User: The target is a phage gp6-like head-tail connector protein from Lactobacillaceae, and the binder is a nanobody, each numbered sequentially along the chain shown.
Target sequence: MAESLITDEMVAEFKAHMHITHSREDPYLRGLLETSAAAVMAITNDKALTDKRVVELVYQRARYAYNDQLEWFDANFQSMLMNLAIENYEGVPDQDNE
Starting nanobody: QVQLVESGGGLVQAGGSLRLSCAASGFTISRFRGHWYRQAPGKEREWVAAISKNGRETHYADSVKGRFTISRDNAKNTVYLQMNSLKPEDTAVYYCNVKYNSFYEPGTEYWGQGTQVTVSA

The predicted pose of the binder on its target:
Amino acid sequence: MAESLITDEMVAEFKAHMHITHSREDPYLRGLLETSAAAVMAITNDKALTDKRVVELVYQRARYAYNDQLEWFDANFQSMLMNLAIENYEGVPDQDNE
Amino acid sequence: QVQLVESGGGLVQAGGSLRLSCAASGFTISRFRGHWYRQAPGKEREWVAAISKNGRETHYADSVKGRFTISRDNAKNTVYLQMNSLKPEDTAVYYCNVKYNSFYEPGTEYWGQGTQVTVSA
Repeated sequence: MAESLITDEMVAEFKAHMHITHSREDPYLRGLLETSAAAVMAITNDKALTDKRVVELVYQRARYAYNDQLEWFDANFQSMLMNLAIENYEGVPDQDNE
Repeated sequence: QVQLVESGGGLVQAGGSLRLSCAASGFTISRFRGHWYRQAPGKEREWVAAISKNGRETHYADSVKGRFTISRDNAKNTVYLQMNSLKPEDTAVYYCNVKYNSFYEPGTEYWGQGTQVTVSA
């Protein structure tokens, strides 16, 4: 938990989705992505942030936070979050599904 | 007249504390995200902290995490920055910035004129 899973490439990809062309807020945007990754990974039980569907949910949560609409994120993405959580219940690398 | 006015800057010894205030007049900050930036002599302006419009989410630059706390009081139309464990490297002009963003249109932002913080060794 000490090191961030958010890469410079992820920040750049998020900025492209948001149509942000300046770098003035990059550390702030990284913070939004970090908080959003922690929240989405906890809900979906994702451990590595390599599933593109999880990454897209992270970007969506960060977008909602950036626009001060975060209270709408869970409701709007509930189905996708729950489907990933169910799928990942058995899929951790060291799981005990025997 | 629309303005943001920072206050609370000054000279402080390393290890000391200061509390900056950013008071808005001519508009209501409750719909705006709050930010603090700083600019040291000869350096580019850098982002320091952010707070969501309802105050529930805060974010900090790595250089100030654990030492600075951003807060707001929407009833007083004010954003704050509590600065603890100050270091000489924190010496800068501190600027308040508030932004309104929307999914559908360009946002609005306002800047203060800045307040000087000087931290002596």
Structures and outcomes alike are computed, not measured: the effect of each sequence change is inferred from how a structure prediction model rates the interface. The first step is Arg56→Gly/Asn101→Arg in the nanobody. What does it do?

Advisor: The pair is a better predicted binder than the start and becomes the running best. Binder residue 56 has no steady target contact before or after. Asn101 packs against the target's Tyr66 and Asn67; Arg101 keeps that packing and adds a hydrogen bond to Asn67, plus one from its own backbone to Asp68. Elsewhere, the binder's Arg33 loses a salt bridge with Glu25 and its packing on Tyr66, and Glu109 loses a salt bridge with Arg24. The longer, polar Arg101 may repay those losses, but the two mutations are not separated.

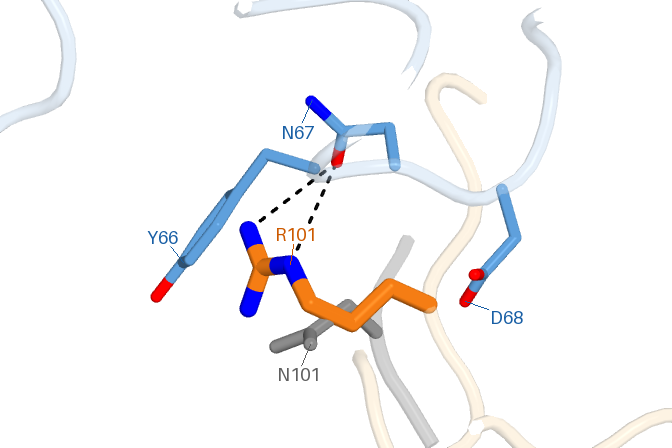
Binder mutation Asn101→Arg beside the target's Tyr66, Asn67 and Asp68, with the old side chain gray, the new one orange and target residues blue. These views use one predicted model apiece and draw its polar contacts as dashes; some don't hold up in repeat predictions, and the text doesn't count them.

User: From that running best, what about Tyr100→Glu/Arg101→Lys?

Advisor: This step gives a far poorer predicted binder, so the running best stays. Before it, Tyr100 only grazes the target's Asp68, while Arg101 holds Tyr66, Asn67 and Asp68. Afterwards the model finds no placement it trusts, so the new contacts cannot be read. Glu100 puts a negative charge near the acidic Asp68, which may be part of the trouble; the share of each mutation is unknown.

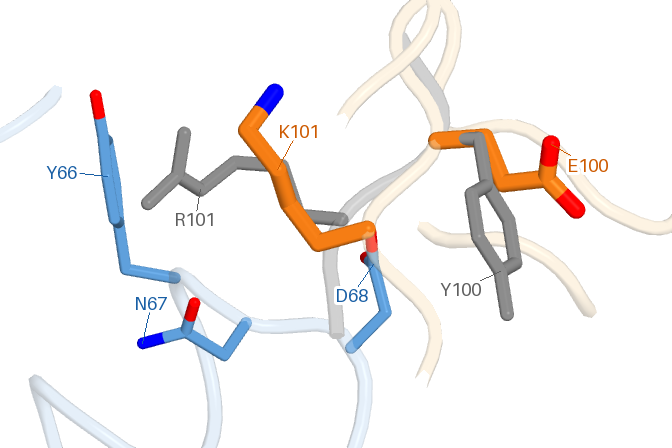
Binder mutations Tyr100→Glu and Arg101→Lys, with the variant laid onto the earlier design's pose near the target's Tyr66, Asn67 and Asp68.

User: And Arg33→Thr alone?

Advisor: It is predicted to be strongly harmful and is not kept. In the running best, Arg33 hydrogen-bonds to the target's Tyr28 and packs on it, hydrogen-bonds to the backbone of Tyr66, and forms a salt bridge with Asp68. Threonine is shorter and uncharged, so it cannot form that salt bridge. The variant's placement is too uncertain to show which contacts survive, and the cause stays open.

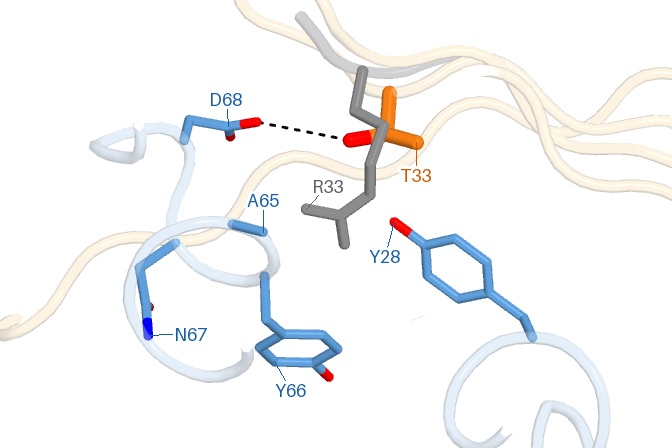
Binder mutation Arg33→Thr near the target's Tyr28, Ala65, Tyr66, Asn67 and Asp68.

User: What if the same position becomes glycine, as Arg33→Gly/Phe103→Gly?

Advisor: The double mutation is a poorer predicted binder, and the running best is unchanged. Gly33 keeps only a marginal touch on the target's Asp68. Phe103 had packed across Arg63, Tyr64, Asn67 and Gln69; Gly103 has just a backbone hydrogen bond to Asn67. Arg101 also loses its backbone bond to Asp68, though Lys53 gains one there and the binder's Tyr104 now packs on Met18 and His19. Those gains may not replace the lost side-chain surface, but the step cannot say which glycine matters more.

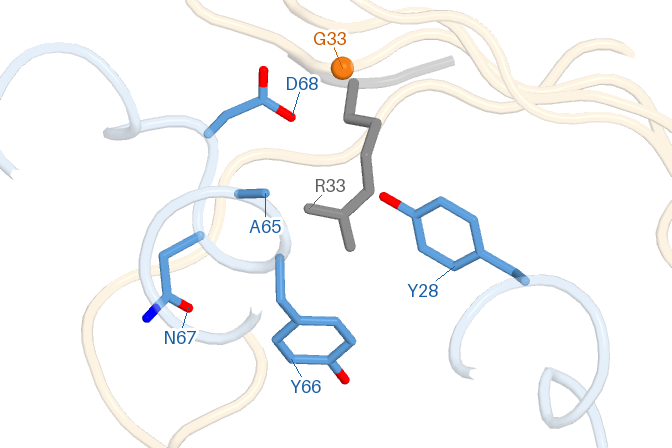
Binder mutation Arg33→Gly near the target's Tyr28, Ala65, Tyr66, Asn67 and Asp68.

User: How does Lys53→Ala/Tyr100→Asn fare?

Advisor: Far worse: the pair is predicted to be strongly harmful and is dropped. Lys53 packs on the target's Asp68, hydrogen-bonds to its backbone and forms a salt bridge with Glu71; Ala53 has no steady contact. Residue 100 grazes Asp68 either way. New contacts from the binder's Tyr37 to Arg24 and from Arg101 to Tyr66 do not rescue the design. Losing a positive charge beside two acidic residues is a plausible reason, though Tyr100→Asn may contribute.

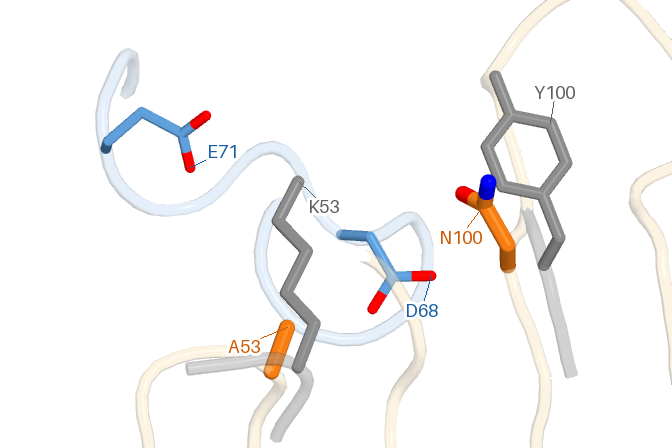
Binder mutations Lys53→Ala and Tyr100→Asn near the target's Asp68 and Glu71.

User: Now Glu57→Phe/Ser102→Arg?

Advisor: This is another far poorer predicted binder, and the running best stands. Glu57 forms a salt bridge with the target's Arg61, while Ser102 merely brushes Asn67. The altered design has no trusted placement, so its contacts are unknown. Phenylalanine has no charge to pair with Arg61, which may explain some of the loss, but the added Arg102 could also be to blame.

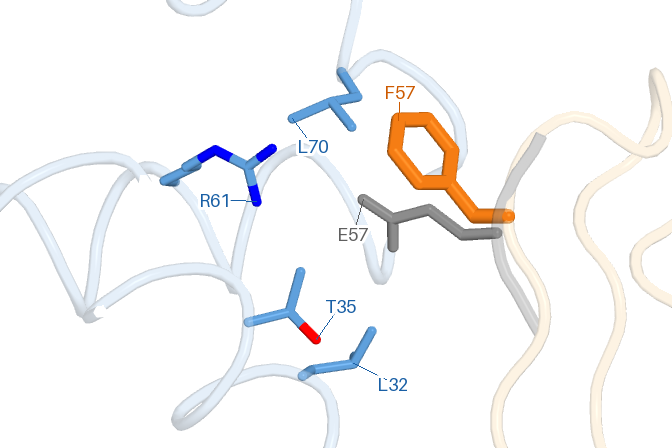
Binder mutation Glu57→Phe near the target's Leu32, Thr35, Arg61 and Leu70.

User: And Tyr104→Thr/Gly107→Pro?

Advisor: Together they make a better predicted binder, and both are carried forward in the new running best. Neither position has a steady target contact before or after, so the contacts do not explain the result. Proline is stiffer than glycine and might steady the loop, but that is only a possibility, and the pair is never split.

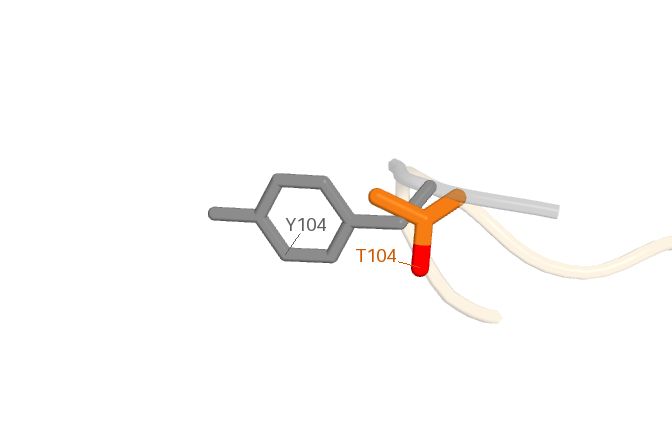
Binder mutation Tyr104→Thr, with no target residue close enough to be drawn.

User: On this new running best, what does Tyr100→Leu/Arg101→Asn do?

Advisor: It is predicted to be strongly harmful and is rejected. Tyr100 still only grazes the target's Asp68, and Arg101 packs on Tyr66 and Asn67 with a backbone hydrogen bond to Asp68. The variant has no reliable placement from which to read replacements. Asn101 is shorter and uncharged, which may weaken this patch, but Tyr100→Leu is an equally open suspect.

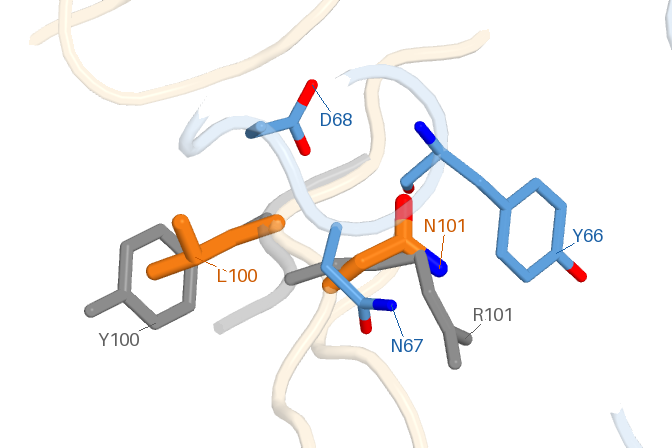
Binder mutations Tyr100→Leu and Arg101→Asn, with the variant laid onto the earlier design's pose near the target's Tyr66, Asn67 and Asp68.

User: What about Arg33→Ser/Arg101→Asn?

Advisor: This pair, too, is a far poorer predicted binder and is not kept. Ser33 gives up the bonds to the target's Tyr28 and Tyr66 and the salt bridge with Asp68, leaving a faint touch on Asp68. Asn101 still packs on Tyr66 and Asn67 but loses the backbone bond to Asp68. Two positive charges vanish near acidic Asp68, a likely but unproven reason.

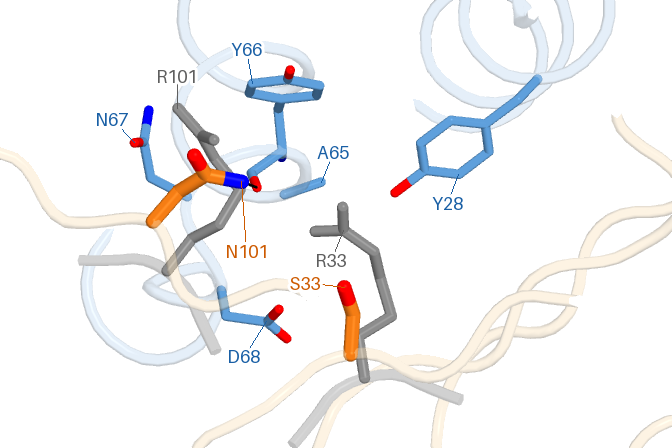
Binder mutations Arg33→Ser and Arg101→Asn near the target's Tyr28, Ala65, Tyr66, Asn67 and Asp68.

User: And Arg33→Gly by itself?

Advisor: It is predicted to be harmless: about level with the running best, which is retained. Gly33 loses nearly all of Arg33's contacts, keeping a slight touch on the target's Asp68. Meanwhile the binder's Arg101 gains a salt bridge with Glu25 and a hydrogen bond to Tyr66. That second arginine may compensate, so Arg33's many contacts do not prove it indispensable.

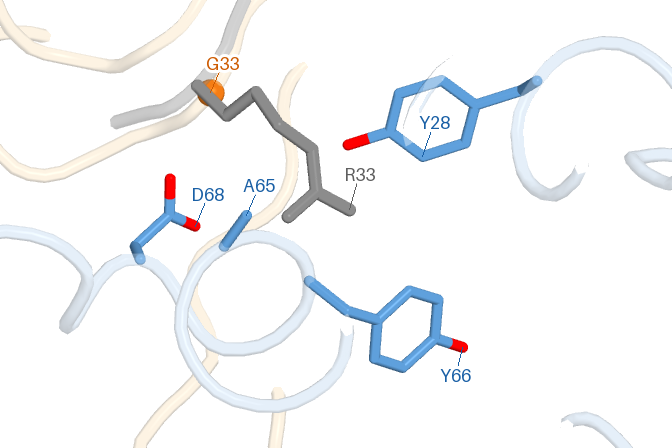
Binder mutation Arg33→Gly near the target's Tyr28, Ala65, Tyr66 and Asp68.

User: Does Lys53→Arg/Ser102→Arg change the picture?

Advisor: The predicted binder becomes far poorer, so neither mutation is adopted. Arg53 keeps the hydrogen bond to the backbone of the target's Asp68 but loses the packing there and the salt bridge with Glu71. Arg102 packs on Gln69, where Ser102 only skimmed Asn67 and Gln69, and Phe103 gains a backbone bond to Gln69. Position 53 is still positive, so charge alone seems not to suffice; larger side chains may fit less well, at either site.

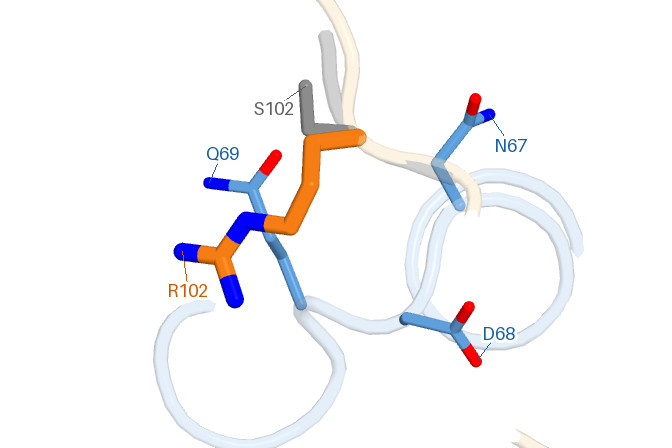
Binder mutation Ser102→Arg near the target's Asn67, Asp68 and Gln69.

User: Next, Thr58→Ile alone?

Advisor: This single mutation is a better predicted binder and joins the running best. Neither Thr58 nor Ile58 has a steady target contact, so the interface offers no explanation. Isoleucine is more hydrophobic, and any benefit may come through the nanobody itself, but the contacts cannot show that.

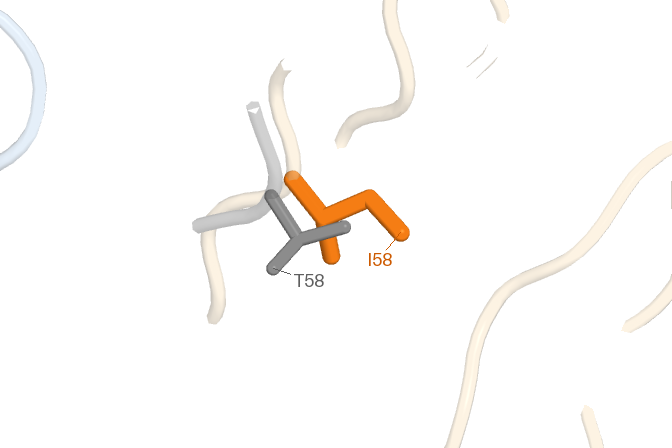
Binder mutation Thr58→Ile, with no target residue close enough to be drawn.

User: With Ile58 in place, how does Arg33→Thr/Arg101→His do?

Advisor: Poorly: it is predicted to be strongly harmful, and the running best remains. Thr33 makes a hydrogen bond to the target's Asp68 but loses the contacts with Tyr28 and Tyr66. His101 still packs on Tyr66 and Asn67, without Arg101's hydrogen bond to Asn67. Lys53 gains a backbone bond to Asp68, while His59 stops packing on Thr35. Shorter side chains at both sites may reach less of the target, but their effects are not separated.

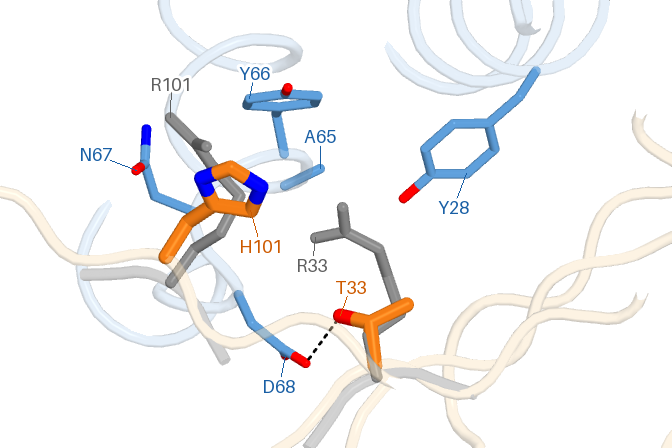
Binder mutations Arg33→Thr and Arg101→His near the target's Tyr28, Ala65, Tyr66, Asn67 and Asp68.

User: And Arg101→Lys/Phe103→Asp?

Advisor: The result is a far poorer predicted binder, and both changes are discarded. Arg101 had packed on the target's Tyr66 and Asn67 and hydrogen-bonded to Asn67; Phe103 had covered Arg63, Tyr64, Asn67 and Gln69. No dependable placement remains to show what replaces them. Aspartate lacks the broad aromatic surface of phenylalanine, a probable contributor, though Lys101 shares the step.

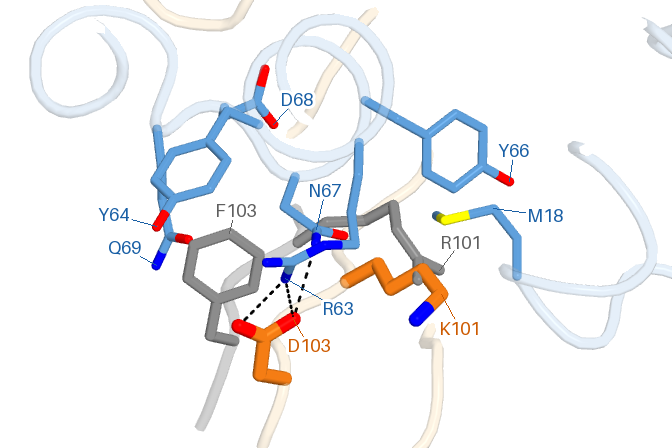
Binder mutations Arg101→Lys and Phe103→Asp near the target's Met18, Arg63, Tyr64, Tyr66, Asn67, Asp68 and Gln69.

User: What does Phe103→Gly do on its own?

Advisor: Alone, it is predicted to be strongly harmful, and Phe103 stays. Gly103 barely reaches the target's Asn67, and packing on Arg63, Tyr64 and Gln69 is gone. The binder's His59 also loses its packing on Thr35. With no second mutation involved, the loss points to Phe103 itself, probably because glycine has no side chain to cover this patch.

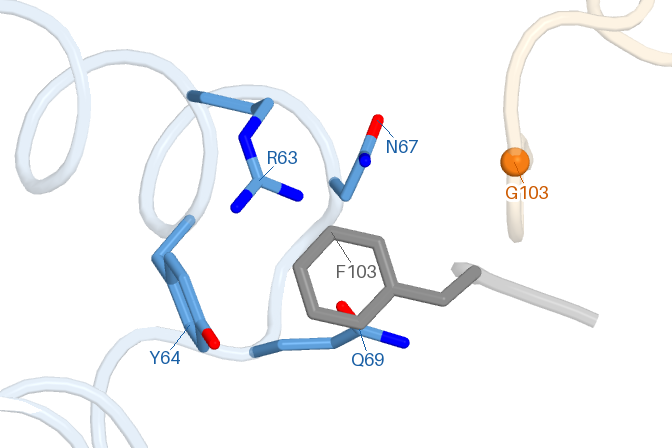
Binder mutation Phe103→Gly near the target's Arg63, Tyr64, Asn67 and Gln69.

User: Would serine serve there, as Phe103→Ser?

Advisor: Serine also gives a far poorer predicted binder, and the running best is untouched. The model no longer settles on a believable placement, so Ser103's contacts are unknown. A small polar side chain probably cannot replace the aromatic packing on the target's Arg63, Tyr64, Asn67 and Gln69.

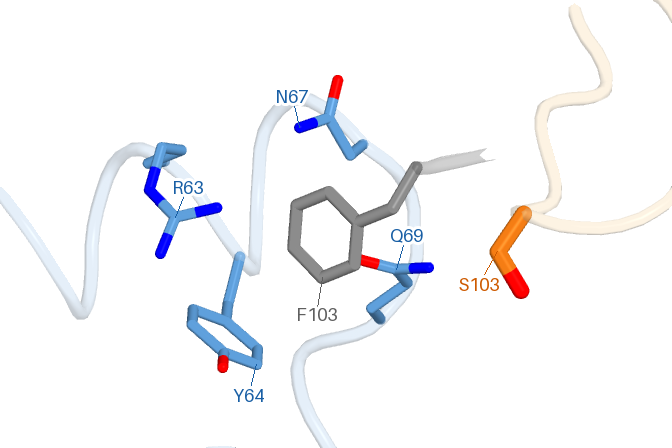
Binder mutation Phe103→Ser near the target's Arg63, Tyr64, Asn67 and Gln69.

User: How about Ala50→Leu/Ser102→Asp?

Advisor: It is predicted to be strongly harmful and is set aside. Ala50 packs on the target's Tyr28, whereas Leu50 packs on Glu25. Asp102 packs on Arg63 and forms a salt bridge with it, but the whole nanobody sits differently. Bulky Leu50 may not fit where small Ala50 did; the new salt bridge evidently does not make up for the change.

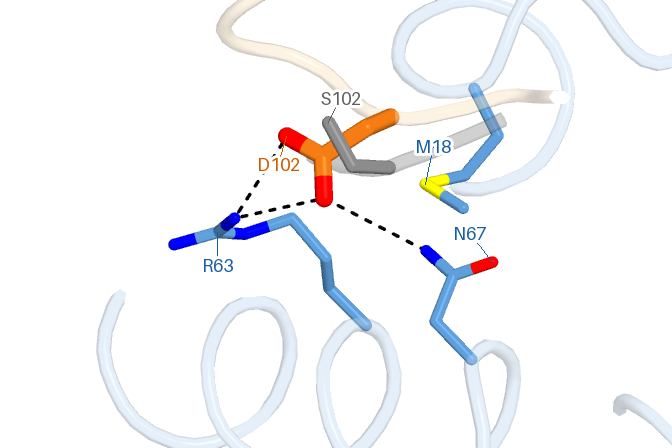
Binder mutation Ser102→Asp near the target's Met18, Arg63 and Asn67, with the old binder laid onto the new pose.

User: And Lys53→Asn/Lys99→Asn?

Advisor: The double mutation is a far poorer predicted binder and goes no further. Asn53 still packs on the target's Asp68 but loses the hydrogen bond to its backbone. Lys99 skims Glu25 and Asp68; Asn99 skims only Asp68. Arg33 loses its salt bridge with Asp68 and Arg101 its bond to Asn67, despite new packing by Arg33 on Tyr66 and by the binder's Trp111 on Arg24. Removing two positive charges near acidic residues is a reasonable explanation, with the shares unknown.

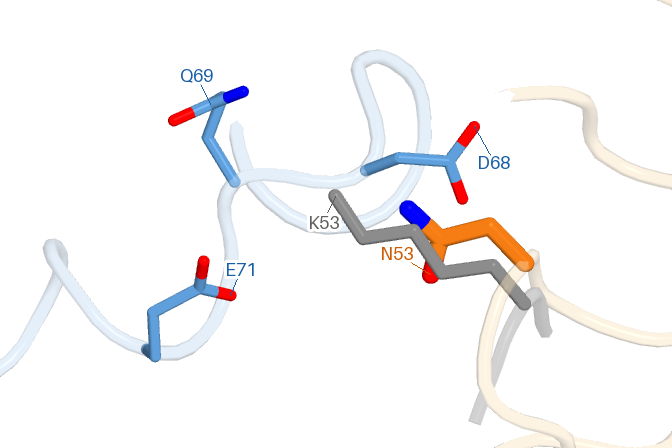
Binder mutation Lys53→Asn near the target's Asp68, Gln69 and Glu71.

User: Finally, Arg33→Lys?

Advisor: Even this like-charged swap is predicted to be strongly harmful, so Arg33 is kept. Lys33 retains the hydrogen bond to the target's Tyr28, bonds to the backbones of Ala65 and Tyr66, and packs on Asp68. It loses the packing on Tyr28 and the salt bridge with Asp68, while Lys53 and Arg101 gain backbone bonds to Asp68 and Gln69. These contacts do not explain so large a drop, especially as glycine was harmless here.

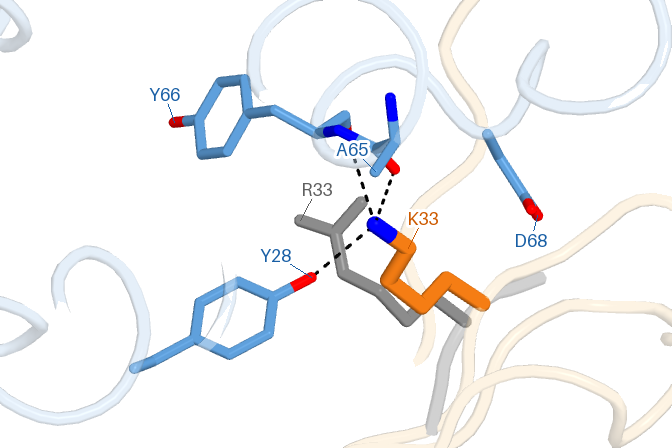
Binder mutation Arg33→Lys near the target's Tyr28, Ala65, Tyr66 and Asp68.

User: Which design is the overall best?

Advisor: It is the running best formed when Thr58→Ile was added, and it is a far better predicted binder than the start. It carries Arg56→Gly, Thr58→Ile, Asn101→Arg, Tyr104→Thr and Gly107→Pro. Its modelled interface is only moderately confident.
Final nanobody: QVQLVESGGGLVQAGGSLRLSCAASGFTISRFRGHWYRQAPGKEREWVAAISKNGGEIHYADSVKGRFTISRDNAKNTVYLQMNSLKPEDTAVYYCNVKYRSFTEPPTEYWGQGTQVTVSA

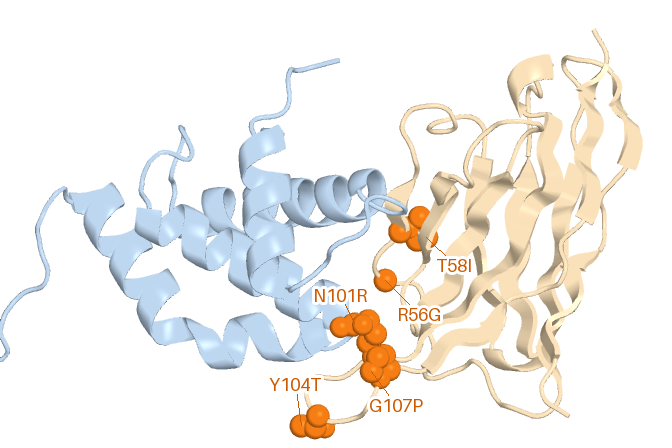
The whole final complex, with the target pale blue, the binder pale orange and the side chains that differ from the start shown as orange spheres.

User: So what does this target want from a binder?

Advisor: The predictions most clearly favor an aromatic side chain at binder position 103, covering the target's Arg63, Tyr64, Asn67 and Gln69. Glycine and serine each fail there alone; aspartate fails alongside another mutation.

Around the target's Asp68, they favor Lys53 and Arg101. Alanine, asparagine and arginine at 53, and asparagine, lysine and histidine at 101, all appear in much poorer designs, but always with a partner, so neither position's own weight is settled. At 33, keep arginine or consider glycine; threonine and lysine are each strongly harmful alone, and serine fails in a pair.

Glu57 suits the target's Arg61, and small Ala50 suits Tyr28, though each was tested only in a pair. Avoid charged replacements at 102 and casual changes at 100, with the same caution. Finally, look beyond direct contacts: Ile58 helps alone, and Thr104 with Pro107 helps as a pair, without touching the target steadily. Whether any of these nanobodies really binds remains unknown.